# Reading a minibinder, side chain by side chain

Our target is a BFN domain-containing protein.

Here is its sequence: MPADVVRVEPVALMPTQAGCAVFLGDGEKVIVFYVDPSIGASINMALANEPAPRPLSHDLFTDTLKAMGARMMRALVVKVEGEVYFARLFLEAQNEVMERKVIELDARPSDCIAMAVRCGAPLYFLKEIWDNLEDMSEVLARMRAEDGG

And here is the minibinder we start from: MLEGKLESVSENPEFGSTEFRVPASQVPGAEKATPKTLPPALIALLYEALDRFIRENPDLFPDPEKKEWVFIVEKEGDEFVLIILFKDKQ

Computed backbone of the complex, before any changes:
Amino acid sequence: MPADVVRVEPVALMPTQAGCAVFLGDGEKVIVFYVDPSIGASINMALANEPAPRPLSHDLFTDTLKAMGARMMRALVVKVEGEVYFARLFLEAQNEVMERKVIELDARPSDCIAMAVRCGAPLYFLKEIWDNLEDMSEVLARMRAEDGG
Amino acid sequence: MLEGKLESVSENPEFGSTEFRVPASQVPGAEKATPKTLPPALIALLYEALDRFIRENPDLFPDPEKKEWVFIVEKEGDEFVLIILFKDKQ
Repeated sequence: MPADVVRVEPVALMPTQAGCAVFLGDGEKVIVFYVDPSIGASINMALANEPAPRPLSHDLFTDTLKAMGARMMRALVVKVEGEVYFARLFLEAQNEVMERKVIELDARPSDCIAMAVRCGAPLYFLKEIWDNLEDMSEVLARMRAEDGG
Repeated sequence: MLEGKLESVSENPEFGSTEFRVPASQVPGAEKATPKTLPPALIALLYEALDRFIRENPDLFPDPEKKEWVFIVEKEGDEFVLIILFKDKQ
């Protein structure tokens, strides 16, 4: 039987002492994913549709893909070992005879999130990974109430 | 007749993917598809596409039992995009 996937989207970002909490949701459950402050800023700028004064690494990578006639297709979180999450980044490119090819790269989920927001590409988790993650919907709701207050 | 379009395989021999596109109008039960429930016709097409893909790419699969398979189904306009992902087992 093939494995199932869950499509997710960033629904909130909150600063933390060590970096940034990225909240990912599938419409029913929200999980938290912690990233470095610079990655958090990158994701936040992309979500806010705010240009940086200088290109960020993710902007440069996106521009490089476009310049090469390539695009991000999707990303998938495929494994977790301890606190380390592993993702696959899928790129579409064409060879010199206009034949389509798919390139699969090992990538950090934090970079995949930053790229997916910029490129409008879907993010997935293997369902078995997603189902084992704690639902943080109530934590997020509490944090939003304190911010709004 | 349901037909998918085969995509090029990634040049990384340790992992890769292929895609098949099929018009939703040609999938029985397409109106019943949900994020959690795939029409049986799509599932059958995925398995048929997998078998055909392995047969057509023996250099990529000298030992198919050492691969892990992941299926993703996306909808783009009036088409289903059937994605088969593979990687070596741990």

Every structure and binding outcome here is computed; nothing has been measured.

## 1. Y47E and V70D

Applied to our starting binder, Y47E with V70D is predicted to be detrimental to binding. Helix residue Y47 normally rests against target P2, and V70, on strand 2, against target L126. The mutant cannot be placed reliably, perhaps because acids suit these nonpolar surfaces poorly. The start remains the template, our best design so far.

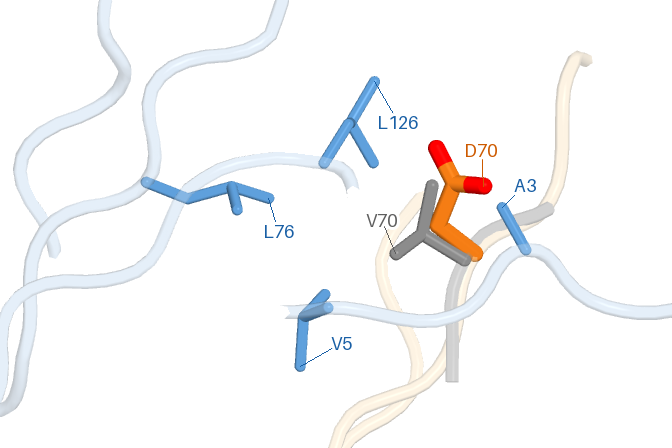
V70D overlaid on the earlier pose, with the old side chain gray, the new one orange, and target A3, V5, L76 and L126 blue. Throughout, dashed lines are the polar contacts of just the one model drawn; the description keeps to bonds found in a majority of the models.

## 2. S8E and F15Y

Following the loop mutations S8E and F15Y, we expect tighter binding. S8 grazes target R100 and V102, whereas E8 has no consistent partner. Y15 keeps F15's contact with target R88 and adds V78, while binder E74 and E76 gain contacts with target R74. Broader aromatic packing may help, but we cannot separate the two mutations. Both enter the template.

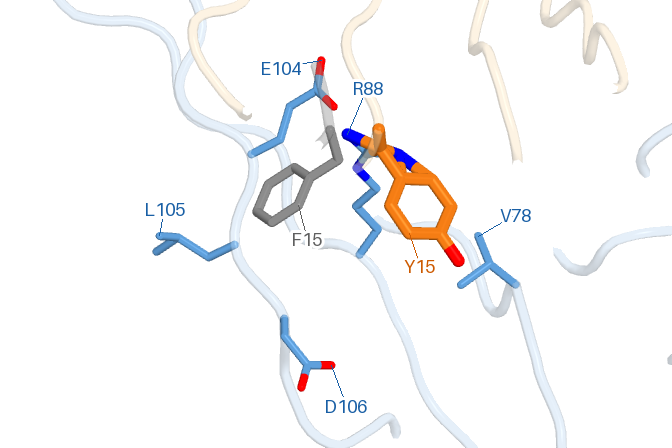
F15Y beside target V78, R88 and E104.

## 3. E7Y

The E7Y form is predicted to grip the target less tightly. In the template, loop residue E7 makes a salt bridge with target R100. Tyrosine lacks the charge for that, which may explain why the pose becomes uncertain. We keep E7.

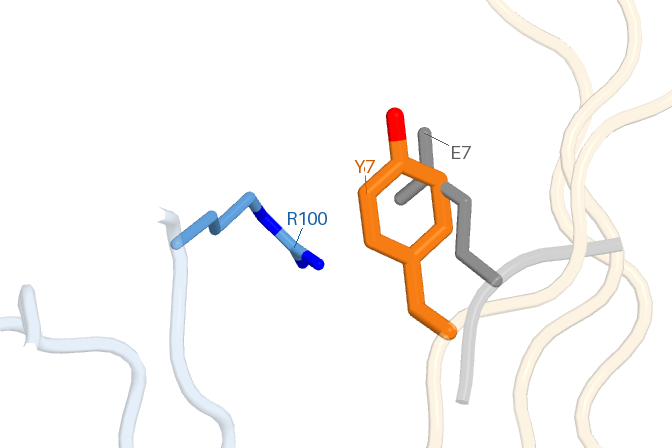
E7Y beside target R100.

## 4. V9I and V73W

In predicted binding, the V9I and V73W variant falls far below the template. Loop residue V9 lies against target V102, their backbones hydrogen-bonded, while V73 on strand 2 only brushes target Y124. No dependable pose emerges for the mutant. Tryptophan's bulk could disturb the strand, but neither mutation is tested alone. We keep neither.

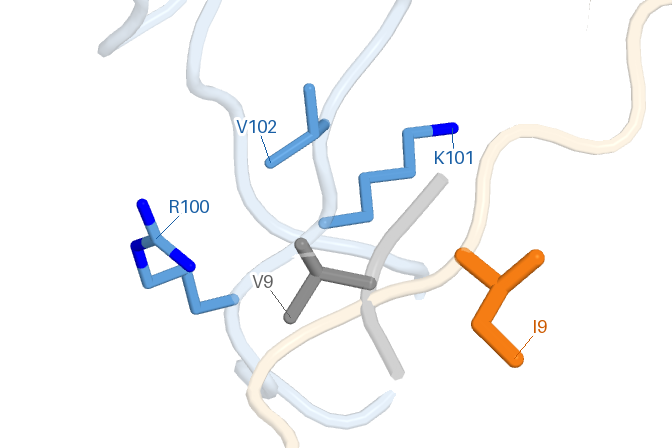
V9I with target R100, K101 and V102.

## 5. E74W

As for E74W, the modelled binder ends up binding far worse. From strand 2, E74 forms a salt bridge with target R74, hydrogen-bonds to target Y124 and packs against both. A large, neutral ring presumably cannot reproduce that arrangement, and the mutant finds no convincing placement. E74 stays.

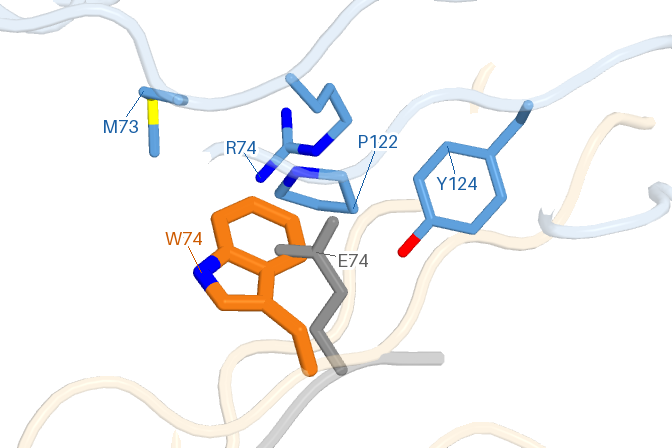
E74W overlaid on the earlier pose, with target M73, R74, P122 and Y124.

## 6. V9P

Applied to the template, V9P is predicted to be roughly neutral for binding. Proline, which has no backbone NH, loses valine's hydrogen bond and packing with target V102. The salt bridges from binder E7 and E76 go too. These contacts don't explain why the design holds level. The template is unchanged.

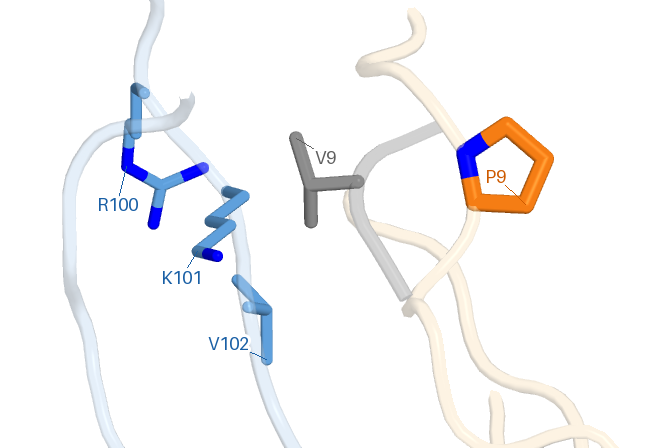
V9P with target R100, K101 and V102.

## 7. S17I

Following S17I, the binder is expected to bind far more tightly. On strand 1, we trade serine's hydrogen bond to target E104 for isoleucine's packing against target V102. The pose shifts: binder E7 also reaches V102, and binder E14 engages target R88 and E104. Covering nonpolar surface plausibly helps, as may the repositioning. This design becomes the template.

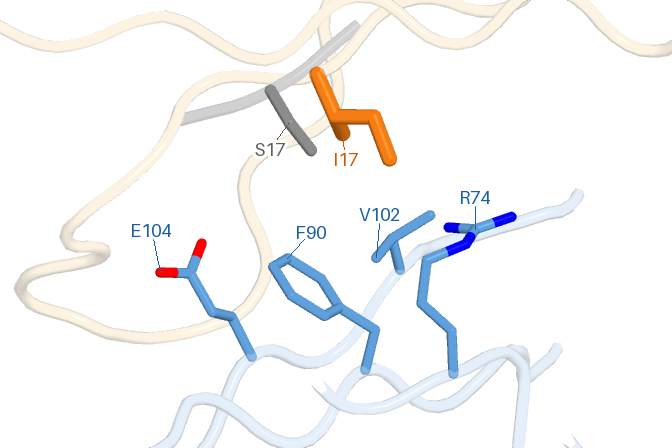
S17I among target R74, F90, V102 and E104.

## 8. L50P and E74D

The form carrying L50P and E74D has a far weaker predicted grip, and its pose is unresolved. Binder L50 only skims target P2, but it sits in a helix, which proline tends to disrupt. Aspartate keeps E74's charge but may be too short to reach target R74 and Y124. Either could be responsible, and we drop both.

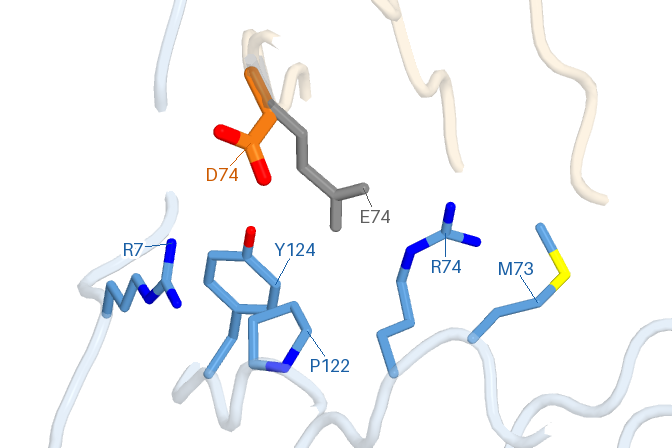
E74D with target R7, R74 and Y124.

## 9. I72Y and E74D

The I72Y and E74D variant's computed binding greatly underperforms the template's. On strand 2, I72 nestles against target V5 and Y124, the same tyrosine that binder E74 contacts. A larger ring might crowd this patch while the shorter acid loses reach, but without a trustworthy pose we cannot tell. The template stands.

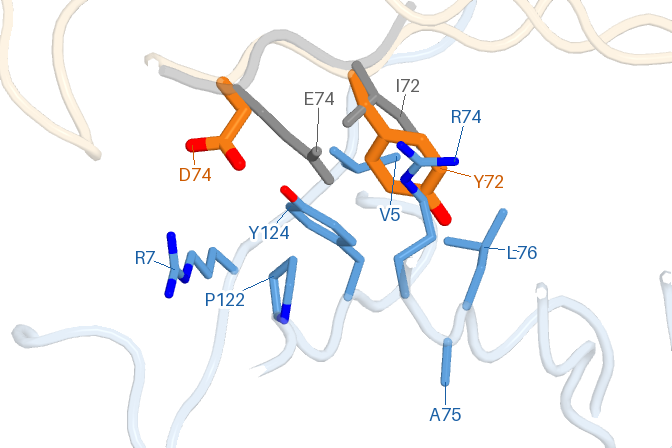
I72Y and E74D overlaid on the earlier pose, near target V5, R74 and Y124.

## 10. E19R and L85Y

With E19R and L85Y, the binder ends up binding far worse in the prediction. E19, on strand 1, pairs with target R74 and R100 in the starting design, and L85, on strand 3, meets target F90. The mutant's placement is unclear. Charge repulsion is a reasonable suspect, though tyrosine's bulk may contribute. Neither goes forward.

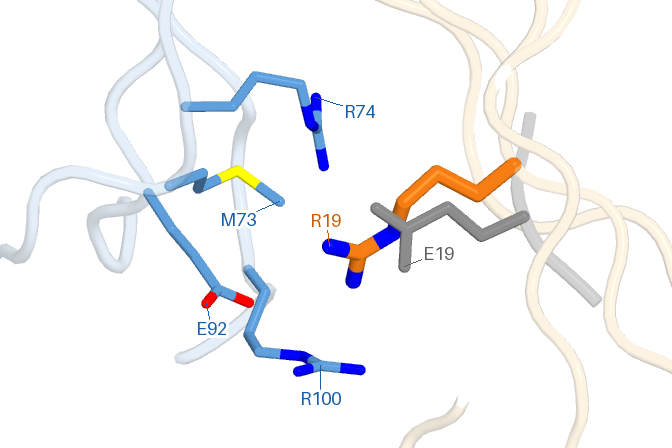
E19R with target R74, E92 and R100.

## 11. I83T

Applied to this binder, I83T is predicted to be strongly detrimental. I83, on strand 3, leans on target R74; threonine hydrogen-bonds to it instead. Elsewhere, binder E7 loses target V102, and binder K36 swaps target D26 and E28 for E9. Arginine offers a packing surface as well as a charge, and here packing seems to matter more than the new hydrogen bond. We keep I83.

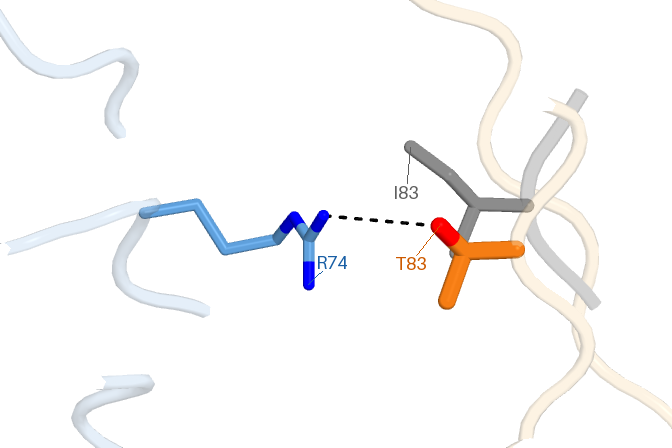
I83T beside target R74.

## 12. E7R

Following E7R, we expect much looser binding. E7 has a salt bridge to target R100 and packs against target V102, while arginine merely grazes R100. Binder E11 gains a salt bridge with target K101, apparently too little to compensate. Together with E7Y, this suggests the negative charge matters, and E7 remains.

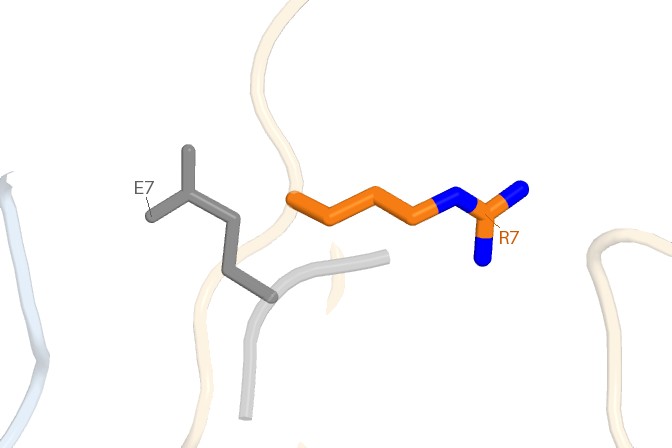
E7R with the old binder overlaid on the new pose, and no target residue within drawing range.

## 13. P13G and F71Q

The P13G and F71Q form is predicted to grip more tightly. Loop position 13 stays in marginal contact with target R88 and E104. On strand 2, Q71 preserves F71's packing against target P2 and its backbone hydrogen bond with A3, then adds a hydrogen bond to D4. Binder E8 and S10 also gain packing, against target N95 and I103 respectively. The new bond may help, but so may a more flexible loop. Both mutations join the template.

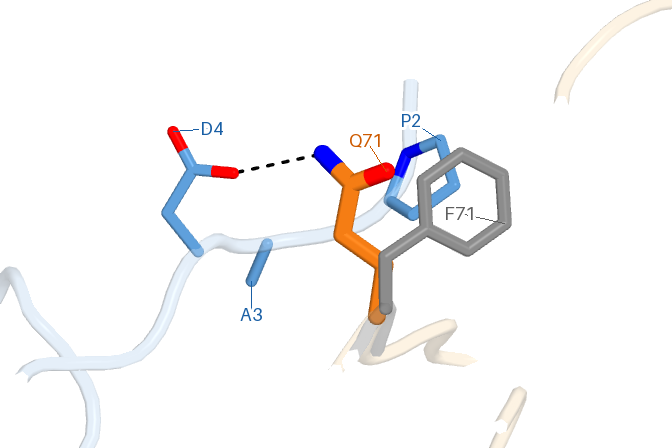
F71Q with target P2, A3 and D4.

## 14. Y15K and V70I

The Y15K and V70I variant's modelled binding trails far behind the template's. Lysine gives up Y15's contacts with target V78, R88 and E104. I70 keeps target L126 and adds L76, but the pose shifts and binder E8 loses target N95. Removing the aromatic ring looks the likelier cause, though it isn't isolated. We retain Y15 and V70.

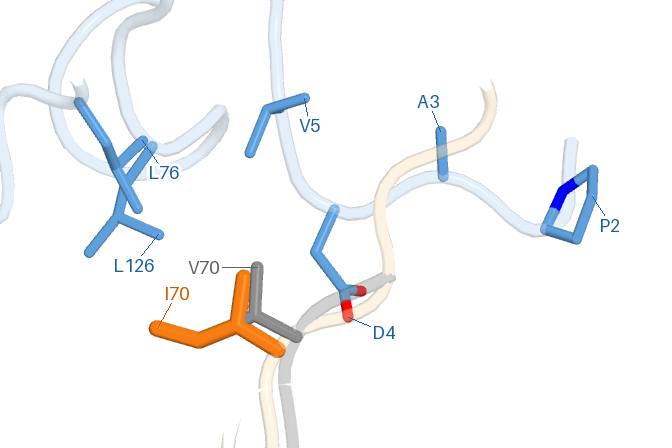
V70I with target V5, L76 and L126.

## 15. E74H

As for E74H, the binder ends up with worse predicted binding. Histidine makes no lasting contact, where glutamate holds target R74 and Y124. The penalty is milder than with tryptophan, but polarity alone appears insufficient. The template keeps glutamate.

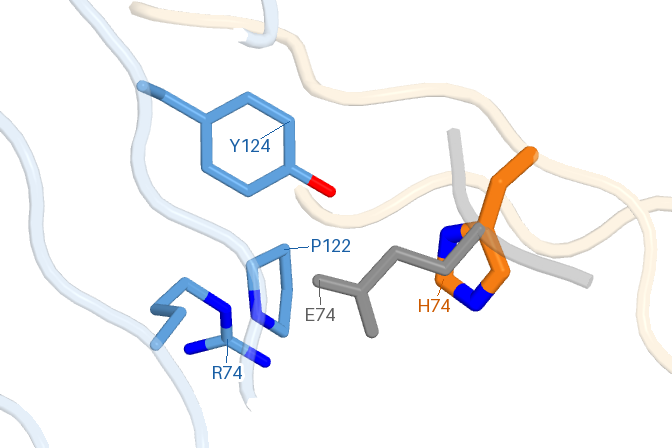
E74H with target R74, P122 and Y124.

## 16. K36T and L85A

Applied together, K36T and L85A are predicted to be detrimental to binding. Loop residue K36 forms salt bridges with target D26 and E28, while L85 now only lightly touches target L76 and F90. Neither shorter replacement holds a contact, and binder I17 loses target V102. Lost charge pairing and lost packing could both contribute. We adopt neither.

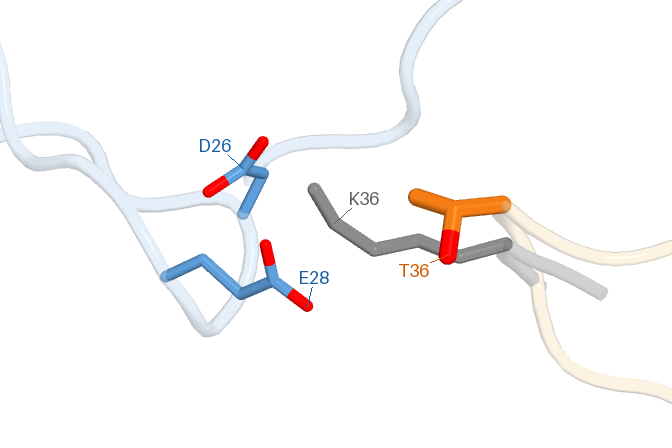
K36T with target D26 and E28.

## What this target wants

Our best overall is design 13, carrying S8E, P13G, F15Y, S17I and F71Q. Its interface is confidently modelled, and its predicted binding is far better than the start's.

Here is its sequence: MLEGKLEEVSENGEYGITEFRVPASQVPGAEKATPKTLPPALIALLYEALDRFIRENPDLFPDPEKKEWVQIVEKEGDEFVLIILFKDKQ

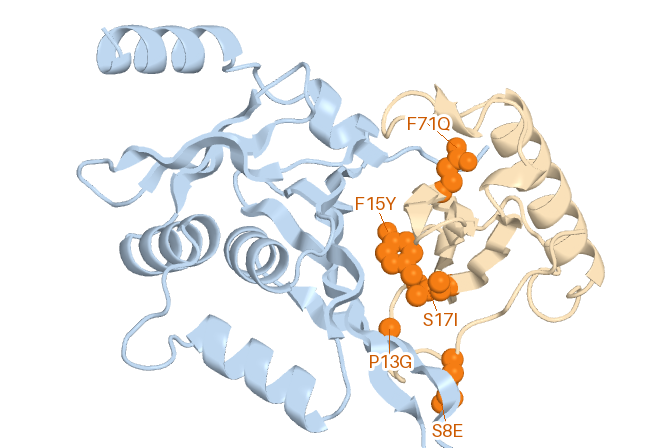
The whole final complex, target pale blue and binder pale orange, with side chains that differ from the start as orange spheres.

The predictions favor nonpolar side chains on the binder's strands. The clearest cases are I17 against target F90 and V102, and I83 against target R74. They also favor glutamate at binder position 7, facing target R100, and at 74, facing target R74 and Y124. Backbone hydrogen bonds to target A3 and V102 accompany these contacts.

Paired mutations give more tentative support to an aromatic at binder position 15, glutamine at 71, an acid at 19, lysine at 36, and packing from Y47, V70 and I72.

What should we avoid? The predictions argue against removing or reversing the paired charges, putting rings at binder positions 7 or 74, and trading I83's packing for a small polar group. Less certainly, they discourage acids opposite target P2 and L126, and proline in the binder's helix.